# Nanobody variants against a Bacillales enoyl-CoA hydratase

The target is enoyl-CoA hydratase/2-(1,2-epoxy-1,2-dihydrophenyl)acetyl-CoA isomerase from Bacillales.

Target sequence: MRVTDTLKVNYDLIEGIAVITLNSVETLNALDSELIYELNQVLDKIENDSKVKIVLVTGKGKAFSAGGNVKRMGDRTTLETIEIMSHATRVITRITEMKKVFISAVNGYAMGAGFSLALACDIIVAQKNAKFGLSFINVGLVPDCGLLHFLPKIVGPWKAKELIFSGAVITAEEAFQYRIVNRLVEENEALSEGLEFAKKLAVEPLQAMTLVKTIIESSKNLDIKGTMQYETLAQSVLQQTTDHKEGLQAFKEKRSPIFTGR

Starting nanobody, numbered sequentially like the target: QVQLQESGGGLVQAGGSLRLSCTTSGFTVSNLILSWFRQAPGEEREFVGAIDGDDGSAYYADSVKGRFTISRDNAKNTFYLQMNSLKTEDTAVYYCAAYVIKLLVFFELRYWGQGTQVTVSS

This is the structural model for those sequences.
């Protein structure tokens, strides 16, 4: 199903891939109230749609997302700021917790909260001209929308502090070297390469993949014993799936399995 | 402070060409993302295109794609909008606007020029 691109967030469903395109090119895809609202509506459509196998998030134009909108920052009370930010942080938590695999296809600038949005996805594909920005210190603010949760766990707390304190804008190559970006692709290929990778994942056993995501995210708050208990219960459930039975049968017959997400 | 000054506007016949300049001061071209906007009388300001001053890559609105080209000259601290195959509907005041890359956490920190009139006659 294809949605018109007159909205700030476009949604297309292509061969089981939910493609979310940030489409406010004149604002560099700023995470303003209208874009965040539309993004939450798209997530509502995706969350319980069994036709959606993998979710791909990308931007149109020069940016993936340039982060927050400061136009009204000086006019806001503390309570208004909390309310606005809660809608953006809800997008982040929904992406990290949803039982769908998310890929960010970073097509350009991923700055501030836009970097946080890319990091909330499970896999990051970036084109070589993409840049990732941590310039919060240059305006006397802290990283938000989960960046202080994500970045230190990827690069270690010392490197994260260095990048944040210096207001770094790092290249896609540096981000790849730091293990922030999973795959580098050529200029103008983030969407096409991200979609191709999403299609490869879409034929895998989706129930197993989403449980792997859920356990990895939960393990951050568990010890090894708690993590292994979750693994054991997940494995017991997966052994009852049609996909497990197909996988075992295909192995015995020395053929490729055909997984259905059941 | 970043200062932006457009020049090169004027009257041109349909099908003709015109080149606008946006001269910058306060920051070097490589530190900026420059956008061109236009506004016809009684209409909202419309995005035309943008260029990354660092690598020179550009993006265009569909209405001008293939006809307009954005470029930069780092030595002159200047961005250009080359407009070819002009149509009467391209008549507008053209503005350049710049984002400073190091401040691109809150992208509304955008600097605007004063505008230059382009009139395309039939």
């Amino acid at each position: 199903m294809r949605v018109t691109d007159t909205l700030k967030v476009n949604y297309d469903l292509i061969e089981g891939i939910a493609v979310i395109t940030l489409n406010s090119v004149e604002t560099l895809n700023a995470l303003d109230s209208e874009l965040i609202y539309e993004l939450n509506q798209v997530l509502d459509k995706i969350e319980n749609d069994s036709k959606v196998k993998i979710v791909l998030v990308t931007g149109k134009g020069k940016a993936f997302s340039a982060g927050g909108n400061v136009k009204r920052m000086g006019d806001r009370t503390t309570l208004e700021t909390i309310e606005i930010m809660s809608h953006a942080t809800r997008v982040i938590t929904r992406i990290t917790e949803m039982k769908k695999v998310f890929i960010s296809a970073v097509n350009g600038y991923a700055m501030g909260a836009g970097f946080s949005l890319a990091l909330a996805c499970d896999i990051i594909v970036a084109q070589k001209n993409a840049k990732f920005g941590l310039s919060f210190i240059n305006v006397g603010l802290v990283p938000d929308c989960g960046l202080l949760h994500f970045l230190p766990k990827i690069v270690g707390p010392w490197k994260a502090k260095e990048l944040i304190f210096s207001g770094a804008v790092i290249t896609a190559e540096e981000a790849f070297q730091y293990r922030i970006v999973n795959r580098l692709v050529e200029e103008n290929e983030a969407l096409s390469e991200g979609l191709e990778f999403a299609k490869k994942l879409a034929v895998e056993p989706l129930q197993a993949m989403t449980l792997v995501k859920t356990i990895i995210e939960s393990s951050k708050n568990l010890d090894i014993k708690g993590t292994m208990q979750y693994e054991t219960l997940a494995q017991s459930v997966l052994q009852q799936t049609t996909d497990h039975k197909e996988g075992l049968q295909a192995f015995k017959e020395k053929r490729s399995p055909i997984f259905t997400g059941r | 402070q970043v200062q932006l000054q457009e020049s090169g506007g004027g009257l041109v016949q349909a099908g003709g060409s015109l080149r606008l300049s946006c001269t910058t001061s306060g920051f070097t071209v490589s530190n900026l993302i420059l956008s061109w906007f236009r506004q016809a009388p009684g209409e909202e300001r419309e995005f035309v295109g943008a260029i990354d001053g660092d690598d020179g890559s550009a993006y265009y609105a569909d209405s001008v794609k293939g006809r307009f080209t954005i470029s930069r000259d780092n030595a002159k601290n200047t961005f250009y909008l080359q407009m070819n195959s002009l149509k009467t509907e391209d008549t507008a005041v053209y503005y350049c606007a710049a984002y400073v890359i190091k401040l691109l956490v809150f992208f509304e920190l955008r600097y605007w020029g004063q505008g230059t009139q382009v009139t395309v006659s039939s």

All structures and binding effects here are computed estimates and would need to be confirmed by experiment.

The first variant makes two substitutions in the starting binder, D54→Y in CDR2 and K102→P in CDR3. D54 forms a salt bridge with target K131, and K102 makes backbone hydrogen bonds with target S135 and N138. The predicted outcome for binding is essentially no change, so the start remains the current lead. Tyrosine only grazes K131, while proline keeps the backbone bonds, which evidently do not need lysine.

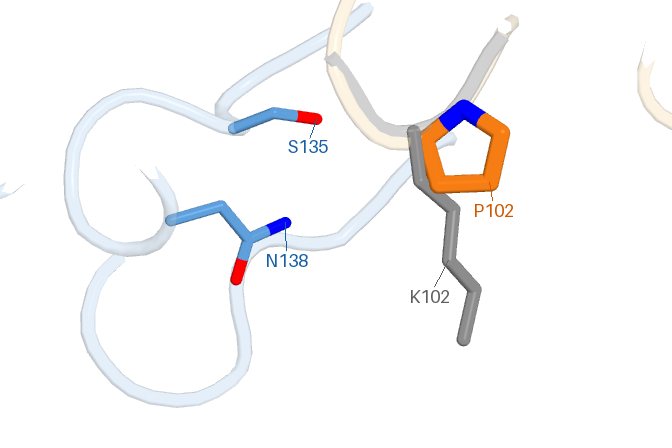
K102→P beside target S135 and N138, with the old side chain gray, the new one orange and target residues blue. Each close-up shows one of several predicted models, with close polar atoms joined by dashes; only those that persist from model to model count as bonds in the text.

Next under evaluation are D52→M in CDR2 and F106→M in CDR3. D52 hydrogen-bonds to target Y109, and F106 rests against target G68, V70, M73, V139 and L141. The result is predicted to bind about as tightly as the current lead, which stays. M52 shifts to target K62, and M106 retains V70, M73 and V139. Binder D54 takes over the bond to Y109, perhaps compensating.

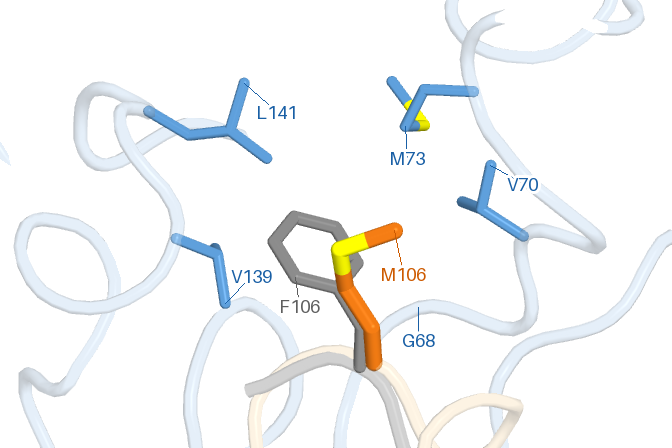
F106→M among target G68, V70, M73, V139 and L141.

K102→Y and F107→G both alter CDR3, where K102 has its backbone bonds and F107 lies against target T27, A30, A66 and N69. With this pair included, the binder is expected to outbind the current lead, and it takes that place. Y102 preserves the backbone bonds, while G107 makes little contact. Binder D55 gains a salt bridge with target K62, and binder I101 meets target Y109. Removing the ring at 107 may let the loop settle better, though neither substitution is tested alone.

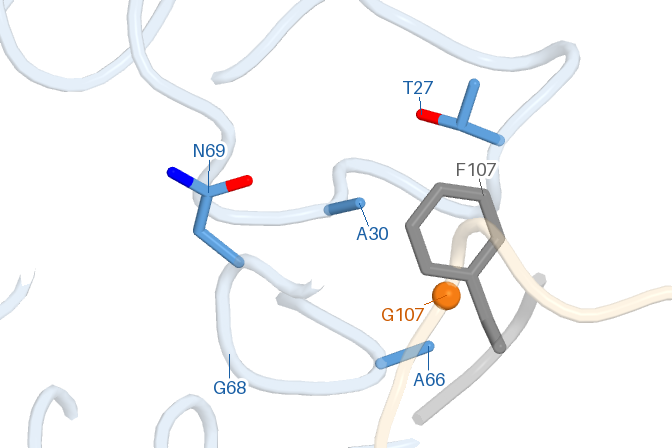
F107→G near target T27, A30, A66, G68 and N69.

In CDR2, D54→F and S57→Q replace the salt-bridge partner of target K131 and a hydrogen-bond partner of target K62. By prediction, this variant should bind less tightly than the current lead, and it is set aside. It cannot be placed reliably on the target. An aromatic residue at 54 was tolerated earlier, so suspicion falls tentatively on the longer side chain at 57.

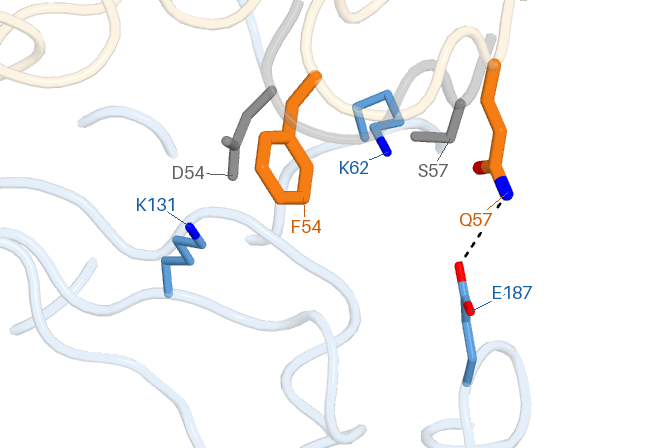
S57→Q and D54→F with target K62, K131 and E187.

Modeled next are I33→Q in CDR1 and E108→F in CDR3. I33 touches target Y109, while E108 touches target K71 and lies near the like-charged target D32. The pair appears to impair predicted binding severely and is dropped. No dependable structure emerges, but a polar group against Y109 or a bulky ring among charged neighbors could each be costly.

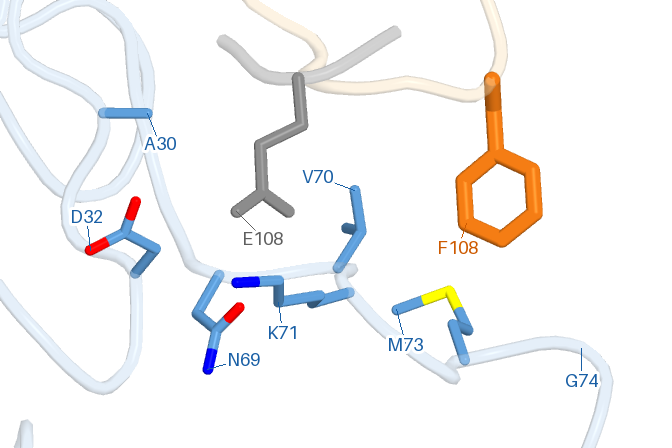
E108→F overlaid on the lead's pose, near target D32, N69, V70 and K71.

The binder then receives D55→K and F106→Y. D55 pairs with target K62, and F106 contacts target G68, V70, M73 and L141. The computed outcome is a steep decline in binding, so the current lead stands. The bound arrangement is uncertain. Lysine may repel K62, and tyrosine's hydroxyl may suit a largely nonpolar patch poorly.

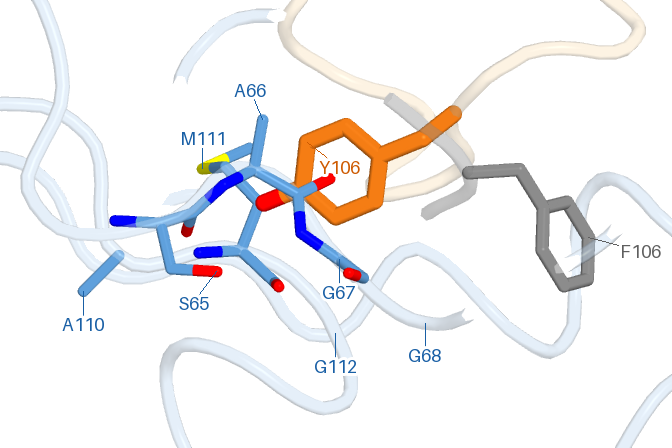
F106→Y overlaid on the lead's pose, near target A66, G67, G68 and M111.

F106→L and E108→D shrink the residue on that same patch and the acid beside target K71. The resulting variant is predicted to be about as tight a binder as the current lead and is not adopted. L106 holds target V70 and L141, and D108 still touches K71, so the smaller side chains seem to preserve enough contact.

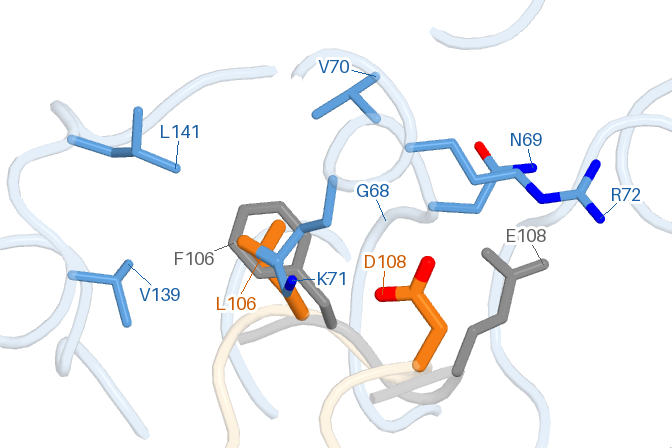
F106→L and E108→D with target N69, V70, K71 and L141.

V105→A and F106→G trim adjacent CDR3 residues. V105 shares a backbone hydrogen bond with target G68 and touches target S135, F136 and V139, while F106 covers its nonpolar patch. With both included, the binder is expected to track the current lead closely, and the lead is kept. Both new residues merely brush target A66. The contacts do not explain why so much lost packing costs so little.

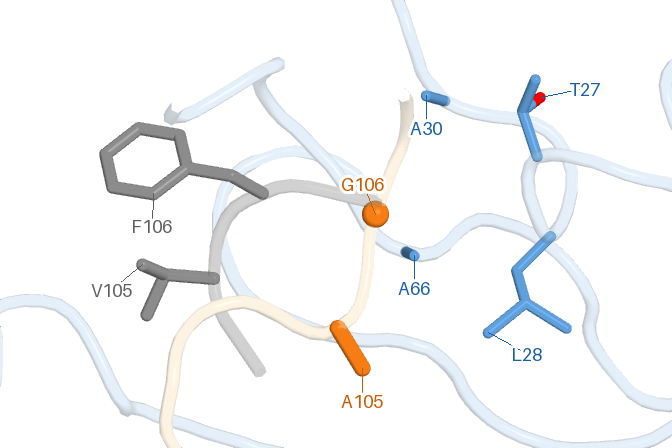
F106→G and V105→A near target T27, L28, A30 and A66, with the old binder overlaid on the new pose.

Y102→Q and E108→D change the residue bonded to target S135 and N138 and the acid near target D32 and K71. This variant should, by prediction, bind more tightly, and it becomes the current lead. Q102 keeps the backbone bonds. D108 now hydrogen-bonds to target N69 and the backbone of V70 and K71, a plausible fit for a short carboxylate. The same substitution made none of these bonds alongside F106→L, so any benefit probably depends on its neighbors.

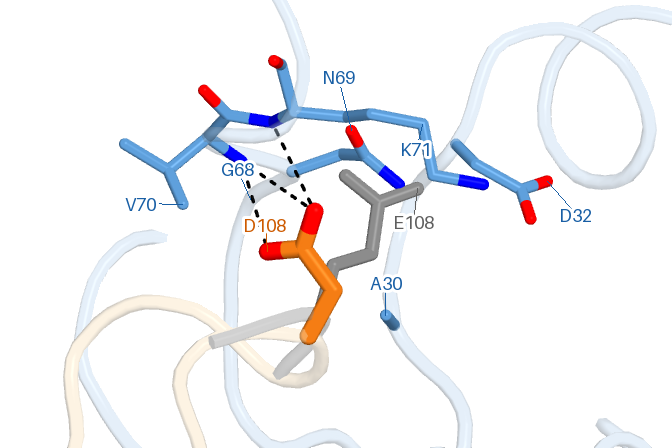
E108→D with target D32, N69, V70 and K71.

The next model combines V29→F, at a CDR1 position without steady target contact, and V105→A, where valine touches target G112, S135 and F136. Predicted binding appears greatly impaired, and neither is kept. F29 also finds no steady partner. A105 keeps the backbone bond to target G68 but trades valine's packing for target M111. Since alanine was tolerated beside G106, the cause may be this different context or a CDR1 disturbed by phenylalanine.

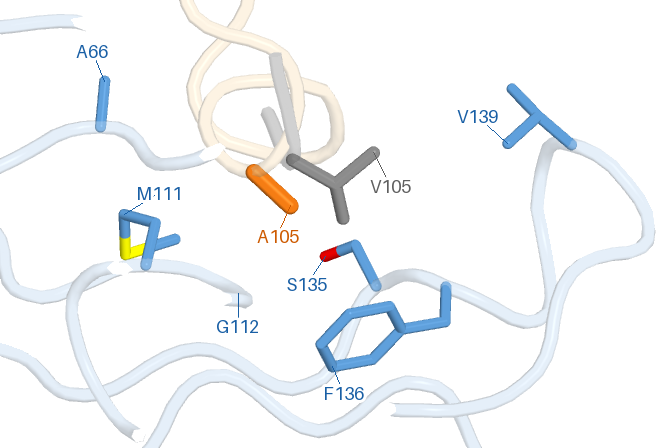
V105→A among target M111, G112, S135 and F136.

Two binder acids are replaced in D54→S and D108→K, the first paired with target K131 and the second bonded to target N69, V70 and K71. The predicted outcome is a large decline, leaving the current lead in place. The variant has no trustworthy placement, but lysine cannot accept hydrogen bonds as aspartate does and may be repelled by K71.

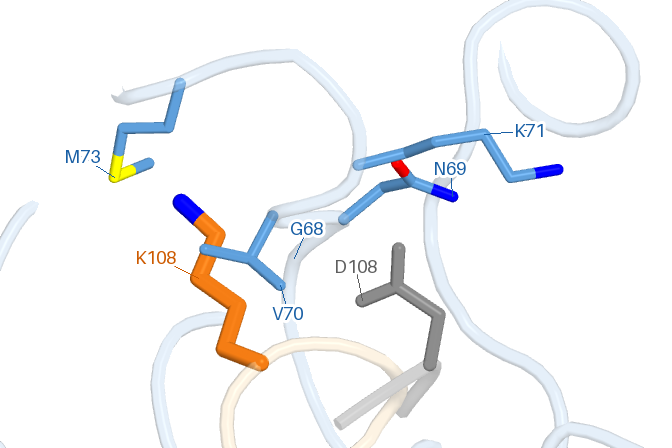
D108→K overlaid on the lead's pose, near target N69, V70 and K71.

D54→Y is now evaluated with L104→V in CDR3. D54 bridges to target K131, and L104 nestles against target L28, A66 and M111. The result is a much looser predicted binder than the current lead and is discarded. Y54 has no steady contact, and V104 no longer reaches L28. The earlier tolerance of D54→Y suggests that the shorter, branched valine is the likelier cause.

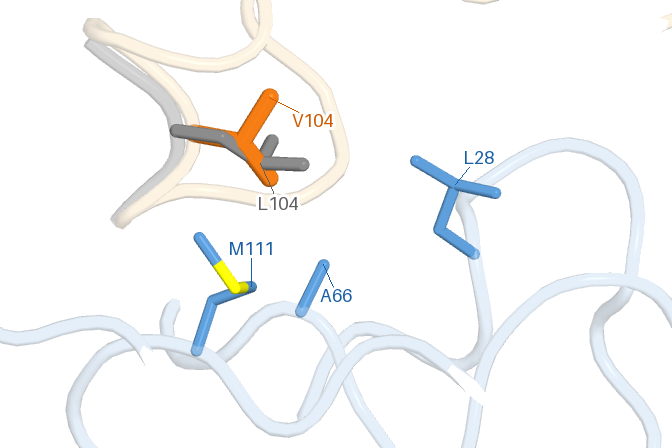
L104→V with target L28, A66 and M111.

D55→M and V105→F replace the acid paired with target K62 and the valine against target G112, S135 and F136. With these included, the binder is expected to underperform the current lead, which is retained. M55 touches target N129. F105 contacts target S135 and V139 but loses the backbone bond to G68, suggesting that its bulk displaces the loop.

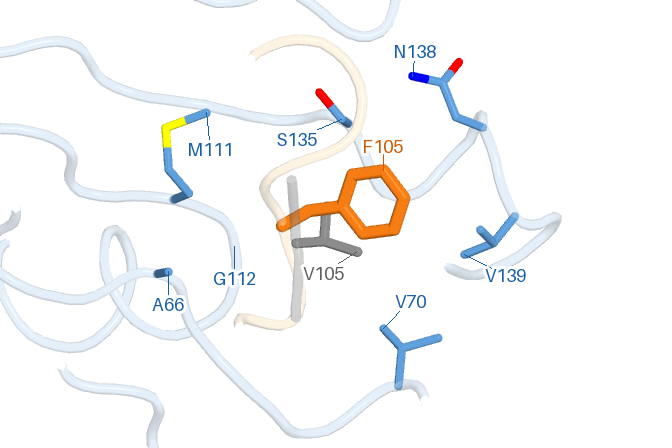
V105→F near target G112, S135, N138 and V139.

Y99→H and R110→M alter the two ends of CDR3. Both old residues hydrogen-bond to the backbone of target E26, and Y99 also touches target L28. This variant is predicted to bind far more tightly and becomes the current lead. H99 keeps L28, while M110 scarcely reaches E26. Binder F47 and Y59 gain contact with target V25 and G61 respectively, yet both bonds to E26 vanish, as do the salt bridges to target K62. The contacts do not readily account for so large a gain.

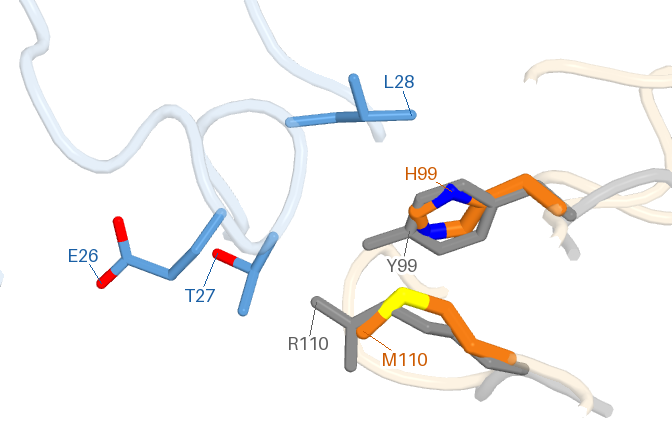
Y99→H and R110→M beside target E26, T27 and L28.

Modeled in CDR2 are A50→Q and S57→E, where A50 skims target K62 and S57 hydrogen-bonds to it. They appear to leave predicted binding about the same and are not carried forward. Q50 bonds to the backbone of target V25 and K62, while E57 sits near the like-charged target E187, so a gain and a penalty may cancel.

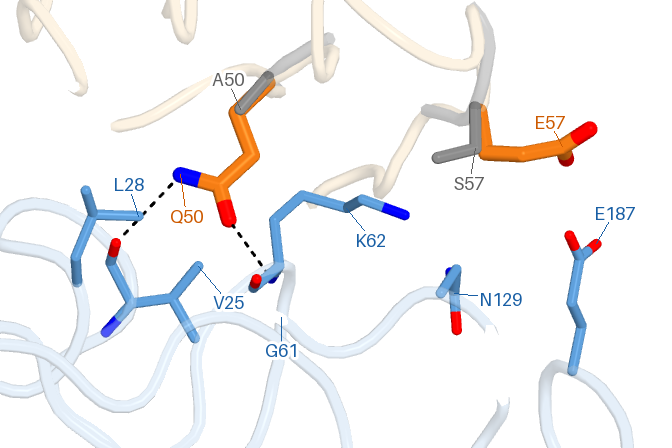
A50→Q and S57→E with target V25, K62 and E187.

The best design overall carries Y99→H, K102→Q, F107→G, E108→D and R110→M, and is predicted to bind far better than the start.

Its sequence: QVQLQESGGGLVQAGGSLRLSCTTSGFTVSNLILSWFRQAPGEEREFVGAIDGDDGSAYYADSVKGRFTISRDNAKNTFYLQMNSLKTEDTAVYYCAAHVIQLLVFGDLMYWGQGTQVTVSS

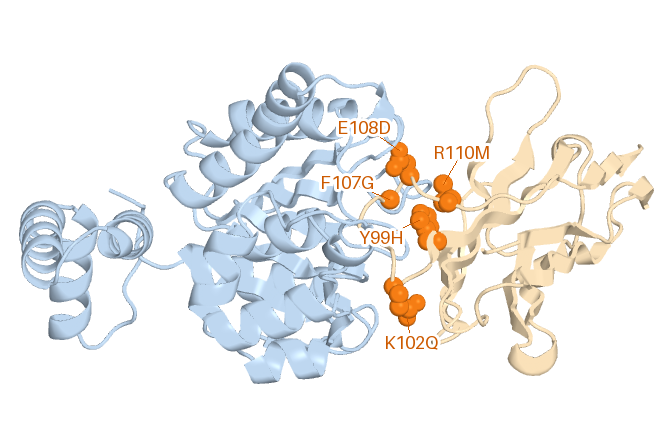
The whole final complex, with the target pale blue, the binder pale orange and side chains that differ from the start as orange spheres.

The predictions favor a CDR3 that combines nonpolar packing with backbone hydrogen bonds, although paired substitutions leave individual roles inferred. Leucine at 104 spans target L28, A66 and M111, valine at 105 fits against target S135 and F136, and phenylalanine at 106 covers target V70, M73 and L141, with smaller residues there tolerated in earlier leads. In the best design, glycine at 107 bonds to the backbone of target A66 and G68, and aspartate at 108 engages target N69 through K71. Glutamine serves at 102, where the bonds involve backbone, and histidine at 99 is favored together with methionine at 110.

Outside that loop, the favored binder keeps nonpolar I33 against target Y109, small polar S57 by target K62, and aromatic F37, F47 and Y59 around target V25 and E26. The predictions argue against variants that bring lysine to 55 or 108, phenylalanine to 29, 105 or 108, glutamine to 33 or 57, tyrosine to 106, or valine to 104.